Student: This site on an Hpt domain-containing protein from Micrococcaceae mixes greasy helical surface with charged side chains. How does a nanobody cover the one while accommodating the other?

The target is: MPEEALFDPQIIHTLAANLGNKALAYRFLSDYLDLLPRRKSRIIDALGDRDPEVAMDAILSLKITSAMVGAQDAENRCRILQSLVTQGNLGTAALEATALGNSIDALAADAQQILTFHDLLSPGGG

The starting nanobody is: QVQLQESGGGLVQAGGSLRLSCAASGTDESPKLMGWYRQAPGKERELVAGILLDVLTIYADSVKSRFTISRDNAKNTVYLQMNSLKPEDTAVYYCAADLLKGDGLDYWGQGTQVTVSS

Folding the sequences together gives this model.
Amino acid sequence: MPEEALFDPQIIHTLAANLGNKALAYRFLSDYLDLLPRRKSRIIDALGDRDPEVAMDAILSLKITSAMVGAQDAENRCRILQSLVTQGNLGTAALEATALGNSIDALAADAQQILTFHDLLSPGGG
Amino acid sequence: QVQLQESGGGLVQAGGSLRLSCAASGTDESPKLMGWYRQAPGKERELVAGILLDVLTIYADSVKSRFTISRDNAKNTVYLQMNSLKPEDTAVYYCAADLLKGDGLDYWGQGTQVTVSS
């Protein structure tokens, strides 16, 4: 499977339909993307500190917000991380957290193009 | 500091119903995302239901059609109506809230026990 299939451009259309409001969908996507670096860092730092309770909290927070926005790859990677932490396999979890970080960076780049295009079409922005 | 206060847990027979409540305090803003998680002994904590604003809901497949999440924005309170309860629903249920801003911190309740006997 190509690694570049991390963000489906249809996500924003589906989210807008589910929320009944296109502006809310773009705002939620923007809020989600703005928090990704901190959510990623919380996971990586907690695993590095060997703190499975904080790691689990951070993983679950990213998992539900990814599910809500429709970022399926990020959600799936969080599910894998959750399982590894539950098993006590923190070493493998730390490796998977690095892979999640790379996936998140790719997702953010793709999603930012969607937000930039929307910004160009919005009133006042030209 | 957001504080979450849960209520409504208890012991119920299979087929019965319970309604959980979670009131958020310590913030002027309603948390944008609220939800319920559960954890049974020896199992992973799993999402049961989530609600974004008061519009978009998601549910675990195992509870769809039986559980309903809702919220009262005026009271910063989220509810979980649990119908047709099964012994498999026995768990500690945790309320969670996310402001979707700032440091990305989540807030959790202390948990409330739900026990479904046959």

Tutor: Every structure and outcome here is a model's prediction, not a measurement. Numbering runs sequentially along each chain, with no antibody scheme. Each variant carries swaps in the nanobody and is compared with the incumbent, the best design so far.

Student: Take isoleucine 58 to lysine in CDR2 with leucine 100 to methionine in CDR3. Ile58 rests on target Ile64 and Met68, and Leu100 on target Phe28 and Leu35. Is the variant predicted to be stronger or weaker?

Tutor: Stronger, so both swaps are kept. Lys58 retains only target Met68, while Met100 adds target Asp31 and Tyr32 to the leucine's contacts. Flexible methionine may fit this surface better, but neither swap can be credited alone.

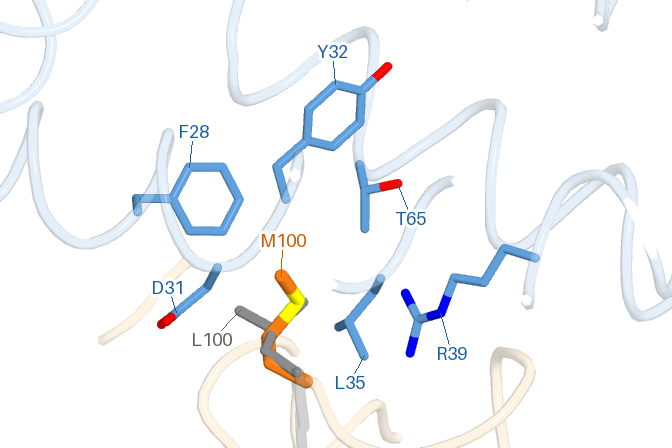
Leucine 100 to methionine near target Phe28, Asp31, Tyr32 and Leu35, with the old side chain gray, the new one orange and target residues blue. Each close-up shows one of several predicted models, with close polar atoms joined by dashes; the text counts only contacts that most of the models share.

Student: CDR3's Gly104 just grazes target Arg39, Arg42 and Ser61. Would glycine 104 to aspartate be expected to bind less well?

Tutor: No, about as well, and the incumbent stays. Despite the nearby arginines, Asp104 finds no lasting partner.

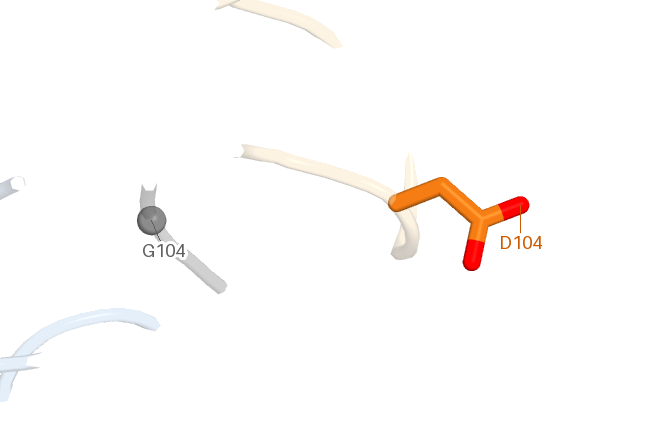
Glycine 104 to aspartate, with the old binder laid onto the new pose and no target residue close enough to draw.

Student: What happens to predicted affinity with glycine 104 to histidine plus leucine 52 to isoleucine? In CDR2, Leu52 lies against target Phe28 and Met68.

Tutor: It falls. Ile52 trades target Met68 for Leu15, His104 makes a backbone hydrogen bond to target Arg39, and the binder's Arg45 loses its bond to target Gln82. Either swap could be responsible.

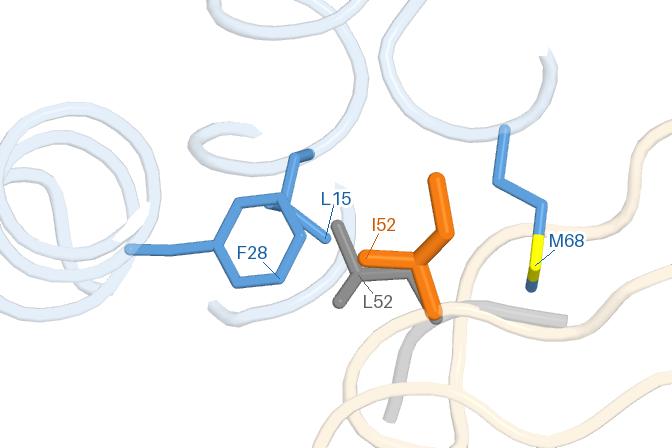
Leucine 52 to isoleucine near target Leu15, Phe28 and Met68, with the old binder laid onto the new pose.

Student: CDR2's Leu56 touches target Asn18 and Met68. Does leucine 56 to glutamate give a stronger or weaker binder in the model?

Tutor: A weaker one. Glu56 keeps only target Met68. A carboxylate probably sheds water here without a positive partner to compensate.

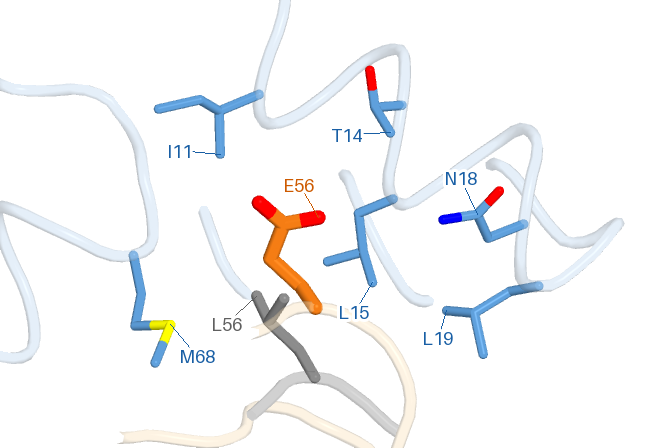
Leucine 56 to glutamate near target Leu15, Asn18, Leu19 and Met68.

Student: CDR3's Lys101 only brushes target Leu35 and Arg39. Would lysine 101 to aspartate be predicted to bind less well?

Tutor: Yes, less well. Asp101 still brushes target Leu35 and forms no salt bridge. The contacts don't explain the loss.

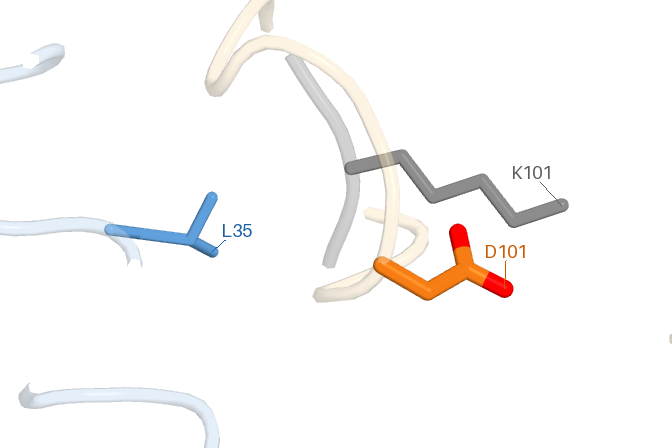
Lysine 101 to aspartate beside target Leu35.

Student: CDR2's Gly50 hardly reaches target Met68. What does glycine 50 to leucine do to computed affinity?

Tutor: It falls sharply. Leu50 does meet target Ile64 and Met68, but the binder's Met100 loses target Leu35, and its Leu105 loses target Leu60 and Ser61. The added bulk probably props the surfaces apart.

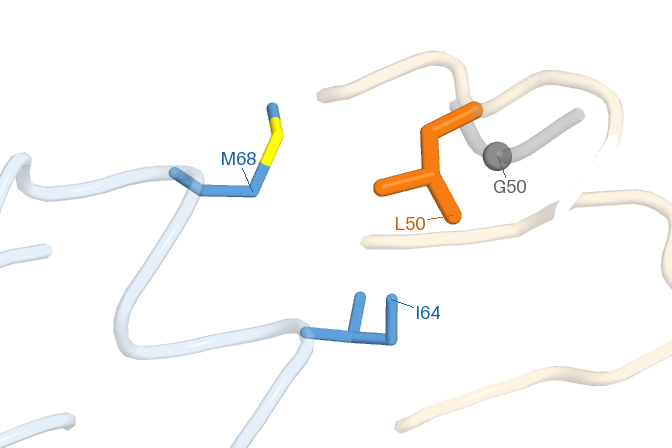
Glycine 50 to leucine beside target Ile64 and Met68.

Student: CDR1's Leu33 sits against target Ile64 and Met68. Is leucine 33 to glycine predicted to be stronger or weaker?

Tutor: Far weaker, with no reliable binding pose. Removing the side chain presumably leaves a hole in the hydrophobic center of the interface.

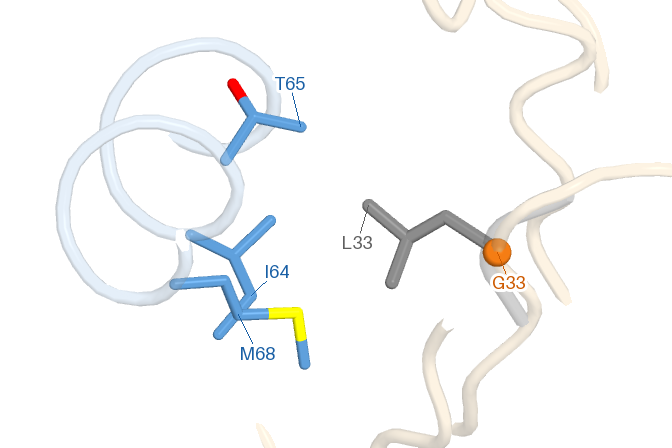
Leucine 33 to glycine near target Ile64, Thr65 and Met68.

Student: CDR2's Leu53 makes only glancing contact with target Leu24. Would leucine 53 to tyrosine be expected to bind less well?

Tutor: No, better, and it joins the incumbent. Tyr53 settles against target Leu19 and Leu24. The longer, flat side chain seems to cover greasy surface that leucine scarcely reaches.

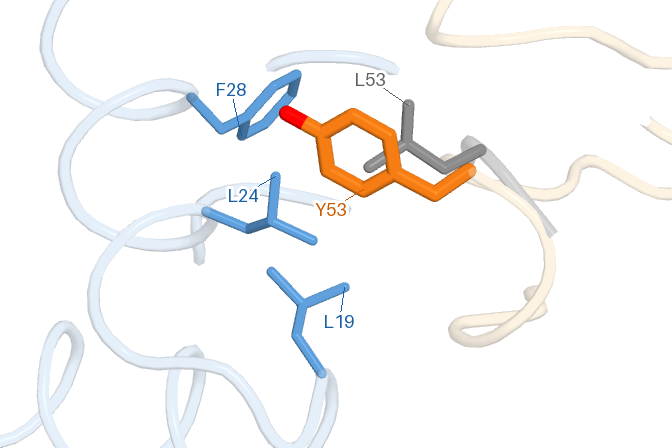
Leucine 53 to tyrosine near target Leu19, Leu24 and Phe28.

Student: CDR1's Lys32 forms a salt bridge with target Asp31. What happens to modelled affinity with lysine 32 to tyrosine?

Tutor: It drops. Tyr32 lies on target Leu35 and Thr65, and the binder's Tyr53 now hydrogen-bonds to target Asp31. Apparently these don't make up for the lost charge pair.

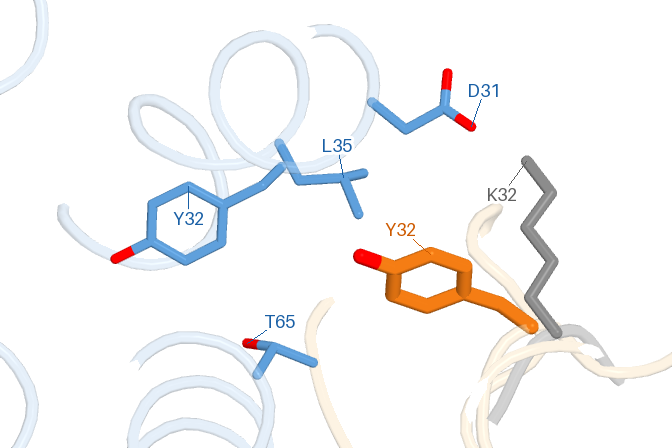
Lysine 32 to tyrosine near target Asp31, Tyr32, Leu35 and Thr65, with the old binder laid onto the new pose.

Student: Consider leucine 33 to histidine with glycine 50 to arginine. Leu33 covers target Ile64 and Met68, and Gly50 skims that methionine. Is the prediction stronger or weaker?

Tutor: Much weaker, and no trustworthy pose emerges. Polar bulk probably suits this tight, greasy spot poorly, though the two effects can't be separated.

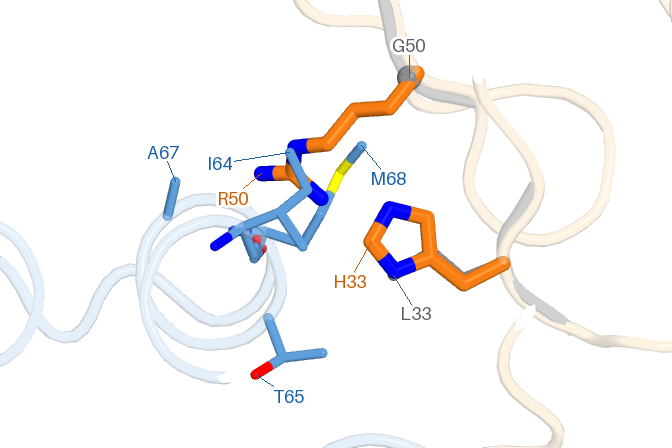
Leucine 33 to histidine and glycine 50 to arginine near target Ile64, Thr65, Ala67 and Met68, with the variant laid onto the earlier design's pose.

Student: CDR3's Gly102 makes a backbone hydrogen bond to target Arg38. Would glycine 102 to proline be predicted to bind less well?

Tutor: Yes. Pro102 lacks that bond and only skims target Leu35 and Arg38. Its ring restricts the backbone, perhaps excluding a loop shape that glycine allows.

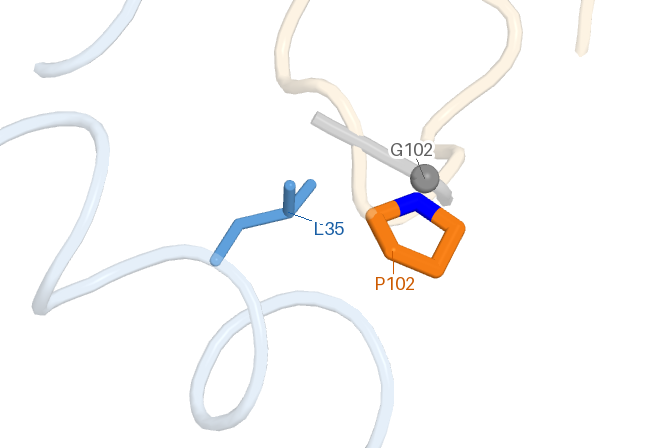
Glycine 102 to proline beside target Leu35.

Student: Lys101 lightly touches target Leu35. What happens to expected affinity with lysine 101 to arginine?

Tutor: It holds steady, so lysine stays. Arg101 makes the same faint contact. Given the aspartate result, positive charge or length may matter here, though no direct partner shows why.

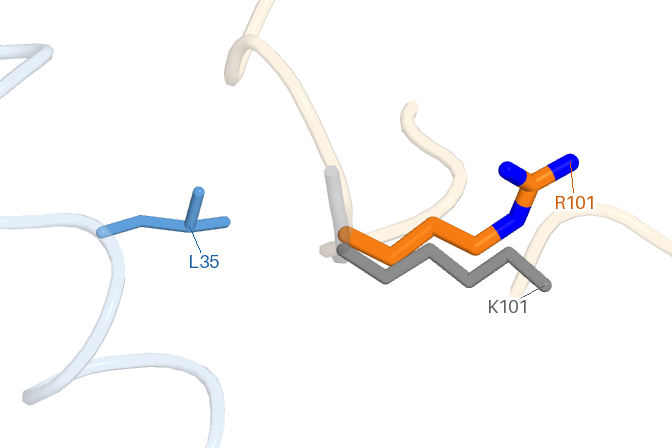
Lysine 101 to arginine beside target Leu35.

Student: Leu56 still contacts target Asn18 and Met68. Does leucine 56 to tyrosine give a stronger or weaker predicted binder?

Tutor: A stronger one, and it becomes the incumbent. Tyr56 keeps those contacts, adds target Leu15 and Leu19, and hydrogen-bonds to the backbone of target Met68. Unlike glutamate, it offers a broad nonpolar face with an uncharged polar tip, which likely suits this pocket.

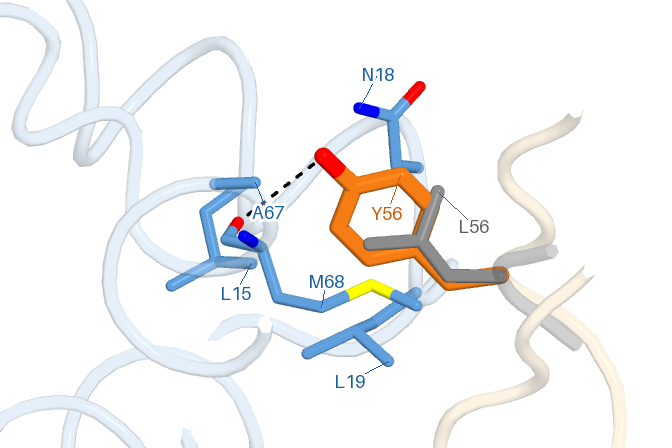
Leucine 56 to tyrosine among target Leu15, Asn18, Leu19, Ala67 and Met68.

Student: In this incumbent, Lys32 still pairs with target Asp31. Would lysine 32 to tyrosine now be expected to bind less well?

Tutor: Yes, less well. Tyr32 touches target Phe28, Leu35 and Thr65, but the salt bridge is gone and the binder's Met100 loses target Phe28. The setback in both backgrounds suggests that the charge pair matters.

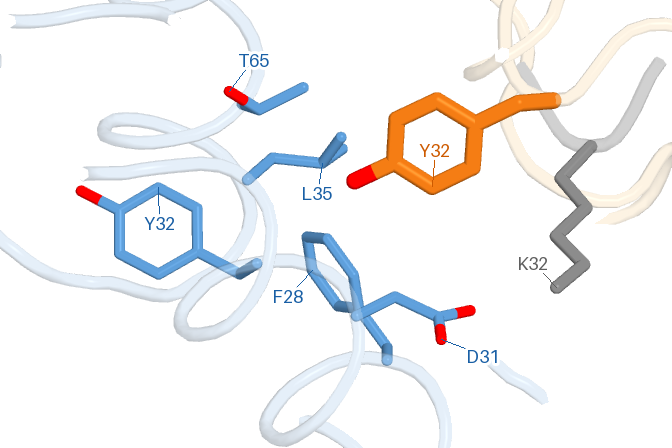
Lysine 32 to tyrosine near target Phe28, Asp31, Tyr32, Leu35 and Thr65.

Student: Gly102 now merely grazes target Leu35. What does glycine 102 to proline do to predicted affinity here?

Tutor: It falls. Pro102 skims target Leu35 and Arg38, while the binder's Gly104 loses a backbone hydrogen bond to target Arg39. With no bond from Gly102 to lose this time, altered loop shape is the explanation that best fits both proline variants.

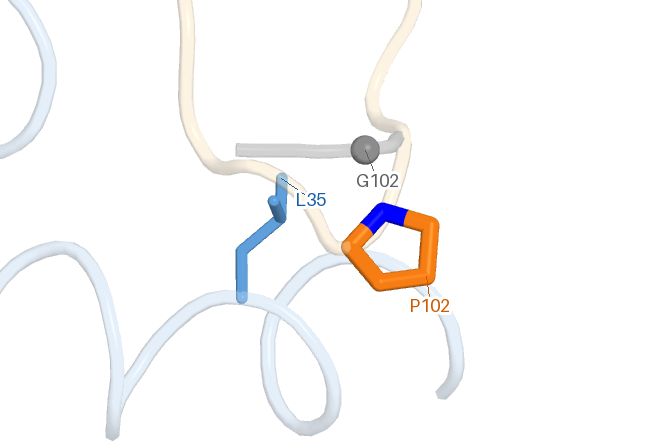
Glycine 102 to proline next to target Leu35.

Student: Which design comes out best overall?

Tutor: The one carrying Tyr53, Tyr56, Lys58 and Met100. It is predicted to bind far better than the start, with a confidently modelled interface.

Its sequence is: QVQLQESGGGLVQAGGSLRLSCAASGTDESPKLMGWYRQAPGKERELVAGILYDVYTKYADSVKSRFTISRDNAKNTVYLQMNSLKPEDTAVYYCAADLMKGDGLDYWGQGTQVTVSS

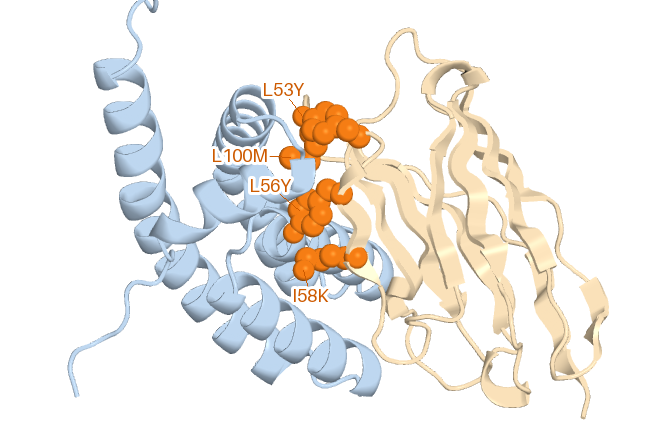
The whole final complex, with the target pale blue, the binder pale orange and side chains that differ from the start as orange spheres.

Student: So what does this target want from a binder?

Tutor: The predictions favor a close hydrophobic fit over target Ile64 and Met68, with the binder's Leu33 against them and Gly50 leaving room. They favor tyrosines at binder positions 53 and 56, covering target Leu15, Leu19 and Leu24. Binder Leu52 and Met100 both lie on target Phe28, although neither position is tested alone.

Among charges, they favor binder Lys32 opposite target Asp31, and lysine or arginine at binder position 101. The binder's Asp98 also pairs with target Arg39, and its framework Tyr37 and Leu47 cover target Leu60 and Ile64, but these are never varied.

In the binder, they argue against stripping Leu33, adding bulk at 50, trading Lys32 for tyrosine, placing acids at 56 or 101, and stiffening the loop with proline at 102. New contacts appear to help only when the existing fit survives.